Interviewer: What chemical problem does this site pose?

Designer: The target, a GIY-YIG nuclease family protein from Pseudomonas, mixes exposed aromatic rings with polar and charged groups. A binder has to cover the oily patches without burying charges that lack a partner. All the structures and binding outcomes here are computed, not measured.

Interviewer: The target sequence is: MNYGFIYCLSNPSMPGIYKVGKTDRAPSQRCFELSNSTSVPEPFFILFYVEVDNALQTERELHRDLDDFRVSPNREFFNCEPVAIYNWLLSNCDIETEWLDGEMQYELVKERNAKTATAVPQIALVDTGEDW

The starting minibinder, 85 residues long, is: MLKEIIKRSKERKKYAKDEKNKEILEKNFKIAEEYIKQGKYDLAYKTAEQIVNVFLEEAKRFGNPDIDFSKVKEEFAILVRYYNQ

Predicted structure:
């Protein structure tokens, strides 16, 4: 099938707005190509990428579910939190490999700690003995 | 400190087997140097992290056994210390 990468990029000139796309080449190479465009005043940075077995369909489904956050029609830029995008991929894809930058790793830990802090005591996380 | 990180990144450019990878590394060196000149050290650090990722990712995919991962870890540690001063 069409193995490839889904990537999420940030740009210092566009805070809070993230480019979400696919590539069947190295994500760093794609990021560099986009950063060399004359249409952007600052280079892009990779926040994360994930390798999936059908990048074309995965991107299509992800963009459909993110459509309410799309900044401009026909553009692949979204004002959605990158952690939410990553969690969508975790829930909807079989991820082969992944890379997350330090900021993404910090935000994931922070989100996880917030969920733990708000969890009610009756949540049976460890007492069930089940493989969840 | 950043001077040494940039020097080591240039040494890793010799491991790139592909003309396109060499071009990517070269332009990322220039981006990192520009951020250093501007005093934007957090962006210079992020750029250096991208440089290392390109090197490691390309080595994995193209089978470059000459990559010294212990030196890559050392350069990250140097950059982190610089960022945290």
């Amino acid at each position: 099938m069409n193995y490839g990468f889904i990537y999420c990029l940030s740009n210092p000139s566009m805070p809070g707005i993230y480019k979400v796309g696919k590539t069947d080449r190295a994500p760093s190479q794609r990021c560099f190509e986009l950063s060399n465009s004359t249409s952007v005043p600052e280079p892009f940075f990779i926040l994360f990428y994930v390798e999936v077995d059908n990048a074309l369909q995965t991107e299509r489904e992800l963009h459909r579910d993110l459509d309410d956050f799309r900044v401009s029609p026909n553009r692949e830029f979204f004002n959605c939190e990158p952690v939410a995008i990553y969690n969508w991929l975790l829930s909807n894809c079989d991820i082969e490999t992944e890379w997350l930058d330090g900021e993404m790793q910090y935000e994931l830990v922070k989100e996880r700690n917030a969920k733990t802090a708000t969890a009610v005591p009756q949540i049976a996380l460890v007492d069930t003995g089940e493989d969840w | 400190m950043l001077k040494e990180i940039i020097k080591r990144s240039k040494e890793r450019k010799k491991y790139a087997k592909d003309e396109k990878n060499k071009e990517i590394l070269e332009k990322n060196f220039k981006i990192a140097e520009e951020y250093i000149k501007q005093g934007k050290y957090d962006l210079a650090y992020k750029t250096a992290e991208q440089i290392v990722n390109v090197f490691l990712e390309e080595a994995k995919r193209f089978g470059n056994p000459d990559i010294d991962f212990s030196k890559v870890k050392e350069e990250f540690a140097i950059l982190v210390r610089y960022y945290n001063q």

The first step swaps Lys20→Glu in the binder's second helix. What happens?

Designer: Predicted affinity increases greatly, making this the current lead. The starting design has no reliable placement, whereas this one docks with Glu20 hydrogen-bonded to the target's Gln29. An acid probably suits the neighborhood of the target's Arg25 better than a lysine.

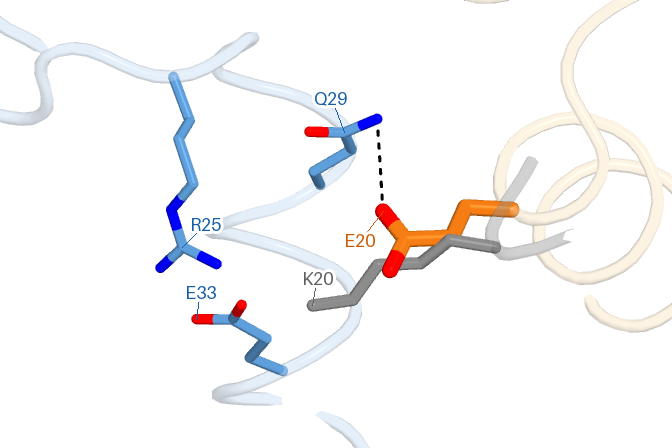
Lys20→Glu near the target's Arg25, Gln29 and Glu33, with the old side chain gray, the new one orange and target residues blue. Each close-up shows one of several predicted models, with close polar atoms joined by dashes; some don't hold up in repeat predictions, and the text doesn't count them.

Interviewer: What about Lys27→Tyr in that helix, with Lys73→Arg in the fourth?

Designer: The pair brings a large increase in predicted affinity and carries forward. Lys27 lay against the target's Phe32 and hydrogen-bonded to its Asn36; tyrosine covers Phe32, Ser35 and Pro43. Lys73 grazed the target's Gln105, while arginine finds no lasting partner. The binder's Asn21 and Asn53 also gain hydrogen bonds, to the target's Gln29 and Trp99. A ring plausibly suits the Phe32 patch, but neither swap can be credited alone.

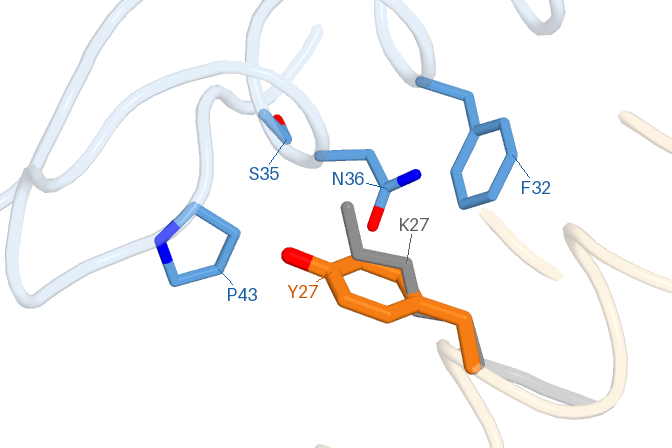
Lys27→Tyr beside the target's Phe32, Ser35, Asn36 and Pro43.

Interviewer: And Glu20→Arg?

Designer: Predicted affinity decreases sharply. In the current lead, Glu20 forms a salt bridge with the target's Arg25. Arginine still rests against Gln29 but sets positive charge beside positive, which likely repels. Contacts with the target's Ser28, Trp99 and Gly102 are lost too.

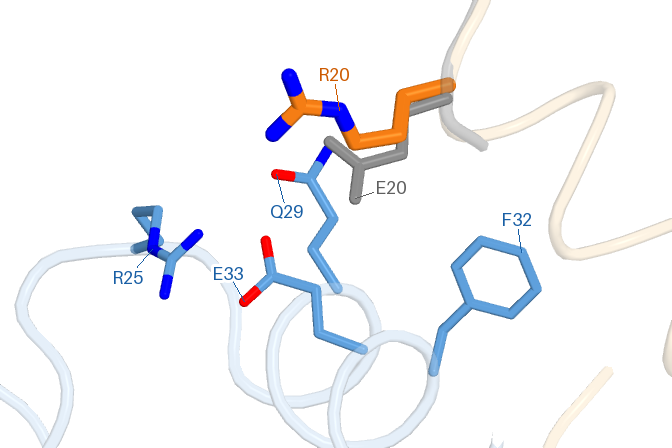
Glu20→Arg near the target's Arg25, Gln29, Phe32 and Glu33.

Interviewer: How does Glu20→Ala fare with Leu56→Trp, in the third helix?

Designer: There is a large decrease in predicted affinity, and no dependable pose. Alanine cannot form the salt bridge, and tryptophan adds bulk where leucine just brushed the target's Trp99. Either could be responsible.

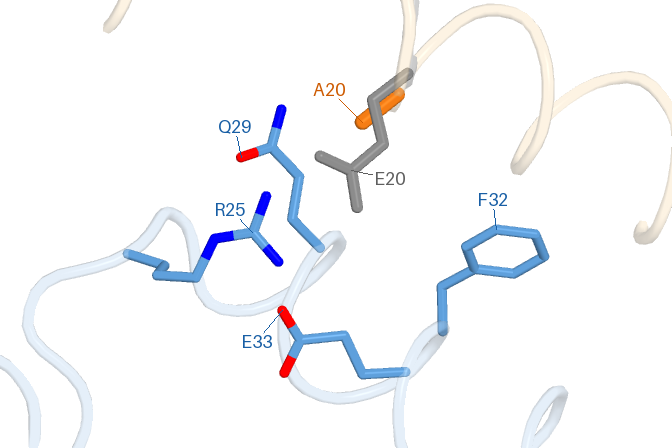
Glu20→Ala laid onto the earlier pose, with the target's Arg25, Gln29, Phe32 and Glu33.

Interviewer: Next comes Glu20→Tyr with Glu57→Met, also in the third helix.

Designer: Predicted affinity decreases steeply. The binder docks differently, with Tyr20 against the target's Tyr106, Val109, Lys110 and Asn113. Glu57 hydrogen-bonded to the target's Ser28 and Tyr49; methionine holds nothing steadily. Losing both acids may remove what orients the binder.

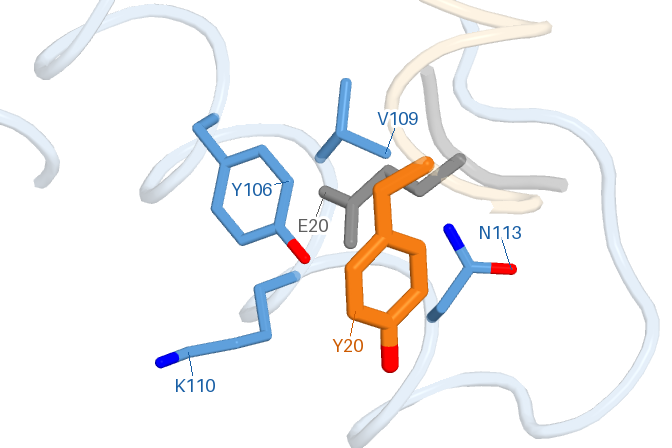
Glu20→Tyr with the old binder laid onto the new pose, near the target's Tyr106, Val109, Lys110 and Asn113.

Interviewer: What do Tyr27→Phe and Lys46→Asp do together?

Designer: They greatly decrease predicted affinity, leaving no credible placement. Lys46, in the third helix, lay against the target's Phe45 and formed salt bridges with its Asp101 and Glu103. Aspartate would face those acids with a like charge. Position 27 loses only a hydroxyl, though the effects cannot be separated here.

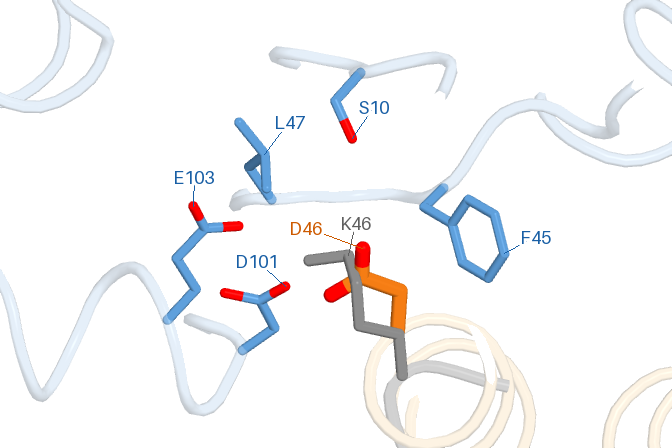
Lys46→Asp laid onto the earlier pose, with the target's Ser10, Phe45, Leu47, Asp101 and Glu103.

Interviewer: What of Ile31→Leu, in the second helix?

Designer: The decrease in predicted affinity is large. Ile31 sat against the target's Pro43; leucine skims its Glu98 in a different pose. Branching may matter, but the contacts don't explain so big an effect.

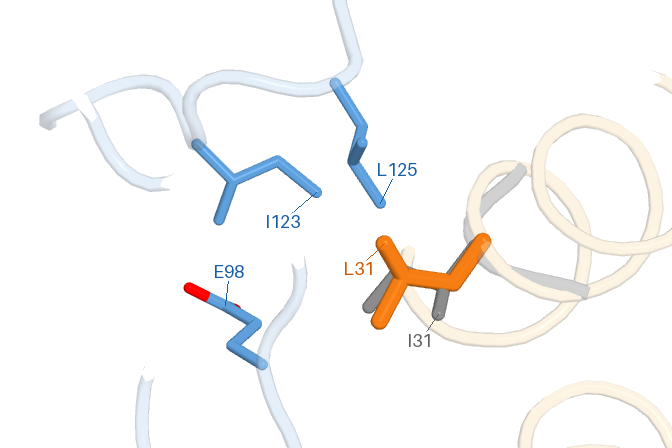
Ile31→Leu with the old binder laid onto the new pose, near the target's Glu98, Ile123 and Leu125.

Interviewer: And Val52→Leu, in the third?

Designer: Predicted affinity increases, and this becomes the current lead. Neither side chain touches the target consistently. The binder's Asn84 now meets the target's Tyr106, while its Tyr83 loses that contact and its Val80 leaves Gln105. Leucine may adjust how the binder's helices fit together, though that is only an inference.

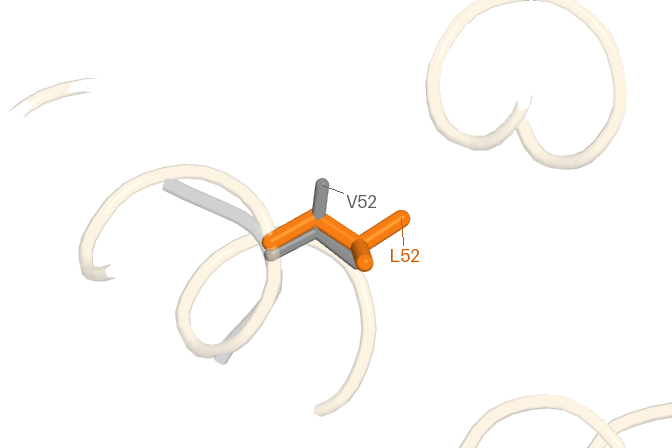
Val52→Leu, with no target residue close enough to draw.

Interviewer: Does Glu33→Asp, in the binder's second helix, change anything?

Designer: Predicted affinity is essentially unchanged, so the current lead stays. Neither acid has a steady partner on the target. The binder's Arg73 picks up a contact with the target's Glu130, without apparent benefit.

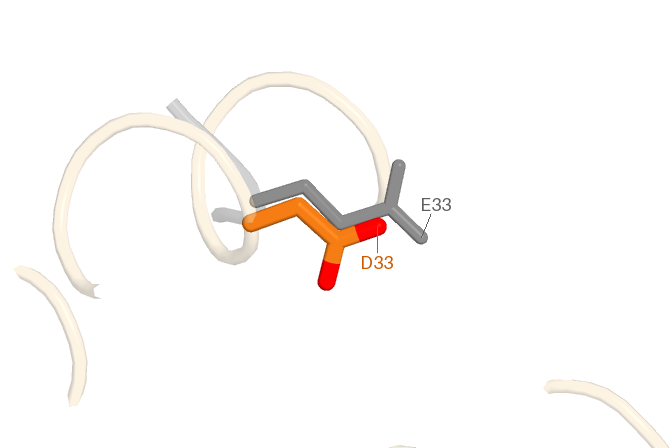
Glu33→Asp, with no target residue near enough to show.

Interviewer: What happens with Lys46→Ala?

Designer: Predicted affinity decreases drastically, and the pose becomes uncertain. A methyl group offers neither lysine's long chain for the target's Phe45 nor its charge for Asp101 and Glu103.

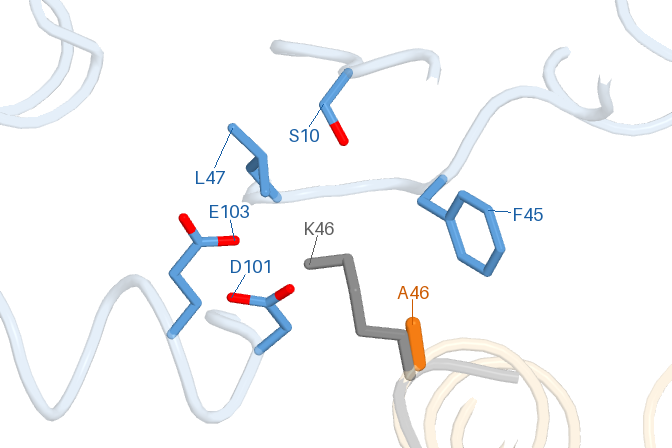
Lys46→Ala laid onto the earlier pose, with the target's Ser10, Phe45, Leu47, Asp101 and Glu103.

Interviewer: With Lys46→Glu?

Designer: Again predicted affinity decreases greatly, with no reliable docking. Glutamate keeps some length, but presumably turns attraction to the target's acids into repulsion.

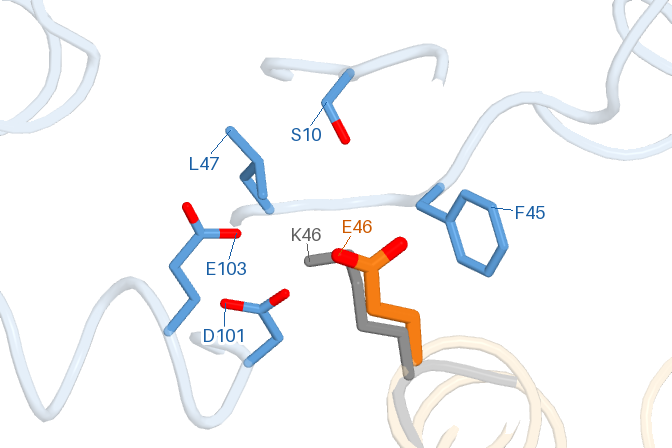
Lys46→Glu laid onto the earlier pose, with the target's Ser10, Phe45, Leu47, Asp101 and Glu103.

Interviewer: And Lys46→Leu?

Designer: That also causes a large decrease in predicted affinity and leaves the pose unsettled. Leucine might cover the target's Phe45, but it cannot form salt bridges. Every replacement tried here lacks the positive charge, which suggests that charge matters.

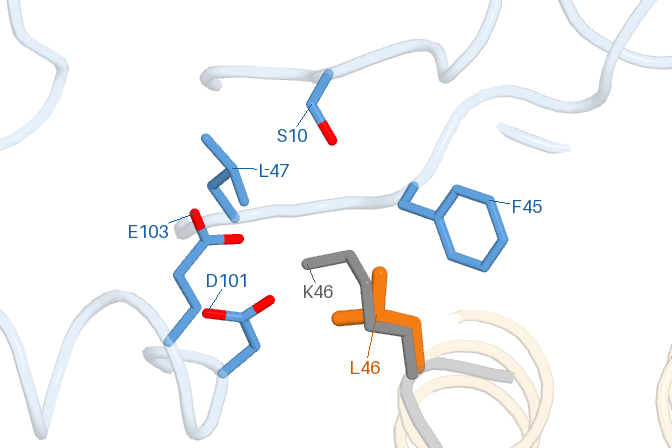
Lys46→Leu laid onto the earlier pose, with the target's Ser10, Phe45, Leu47, Asp101 and Glu103.

Interviewer: How about Leu43→Ile in the third helix, with Phe76→Met in the fourth?

Designer: Predicted affinity decreases heavily. Leu43 touched the target's Pro12 and Phe45; isoleucine keeps only Phe45. Methionine still meets the target's Trp99, but without phenylalanine's flat ring. The binder's Glu49 also comes against the target's Asp101. Poorer fit at either swapped position could be the cause.

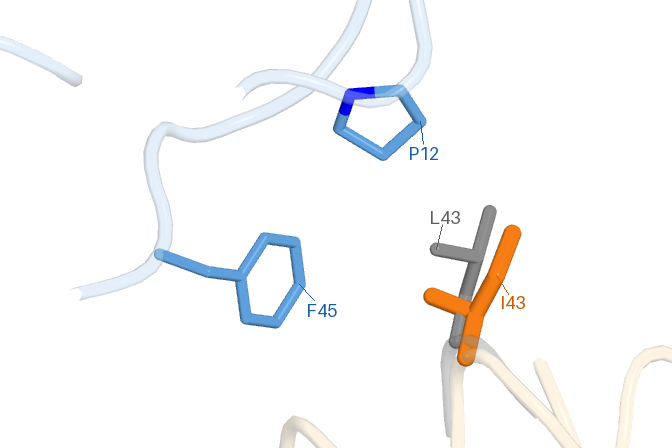
Leu43→Ile beside the target's Pro12 and Phe45.

Interviewer: What does Glu20→Ile do?

Designer: It decreases predicted affinity by a wide margin. The bridge to the target's Arg25 disappears and the binder shifts, putting Ile20 against the target's Tyr106, Val109 and Lys110. This single swap suggests that the acid helps set the pose.

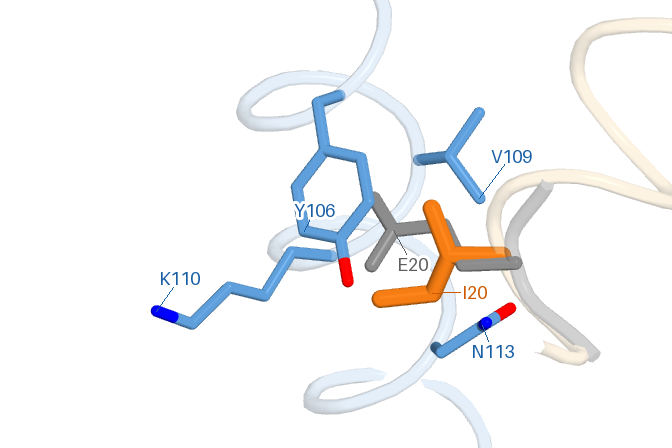
Glu20→Ile with the old binder laid onto the new pose, near the target's Tyr106, Val109, Lys110 and Asn113.

Interviewer: And Glu20→Leu with Ile31→Met?

Designer: A steep decrease in predicted affinity follows. In another altered pose, Leu20 lies on that same Tyr106 patch, and Met31 meets the target's Glu98 where isoleucine lightly touched Pro43. Both positions have been sensitive alone, so either swap may contribute.

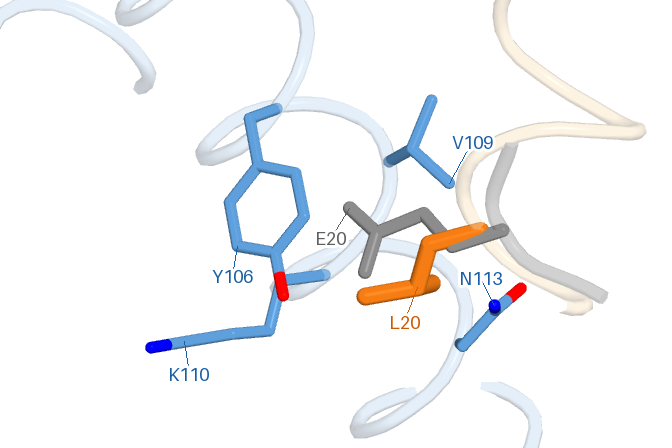
Glu20→Leu with the old binder laid onto the new pose, near the target's Tyr106, Val109, Lys110 and Asn113.

Interviewer: What about Arg61→His, in the third helix?

Designer: Predicted affinity decreases greatly. Arg61 lay along the target's Phe5 and Ala26 and hydrogen-bonded to the backbone of its Asp24. Histidine makes no lasting contact, probably because it lacks the reach.

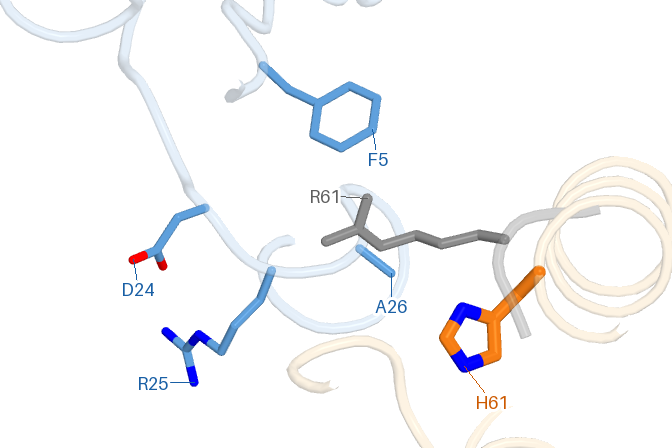
Arg61→His near the target's Phe5, Asp24, Arg25 and Ala26.

Interviewer: Which design comes out best overall?

Designer: The one carrying Lys20→Glu, Lys27→Tyr, Lys73→Arg and Val52→Leu. Its predicted affinity is far above the start's, and its interface is modelled with confidence.

Its sequence is: MLKEIIKRSKERKKYAKDEENKEILEYNFKIAEEYIKQGKYDLAYKTAEQILNVFLEEAKRFGNPDIDFSKVREEFAILVRYYNQ

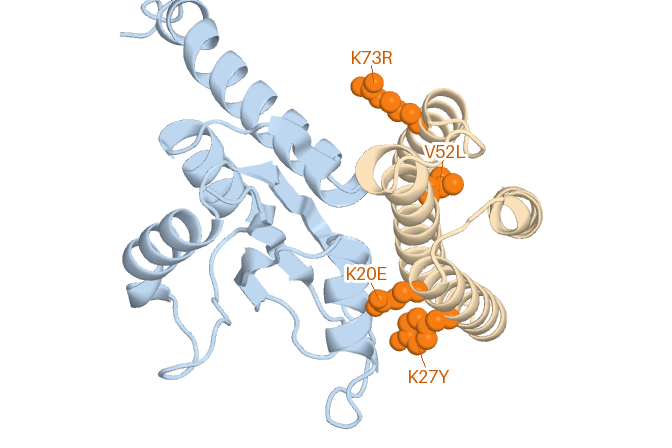
The whole final complex, with the target pale blue, the binder pale orange and side chains that differ from the start as orange spheres.

Interviewer: So what does this target want from a binder?

Designer: The predictions favor complementary charges around a closely fitted nonpolar surface. Single swaps support an acid at binder position 20 for the target's Arg25, lysine at 46 for its Phe45, Asp101 and Glu103, and a long arginine at 61 reaching its Phe5 and Asp24 backbone. They also favor isoleucine at 31 and, away from the interface, leucine at 52.

The evidence from paired swaps is weaker, but points to Tyr27 on the target's Phe32, Leu43 on its Pro12 and Phe45, Phe76 on its Trp99, and Glu57 hydrogen-bonding to its Ser28 and Tyr49. The binder's Gln50 and Asn53 add hydrogen bonds in the model, though neither is tested.

The predictions argue against placing like charges together, trading salt bridges for nonpolar side chains, shortening Arg61, or assuming that leucine and isoleucine are interchangeable.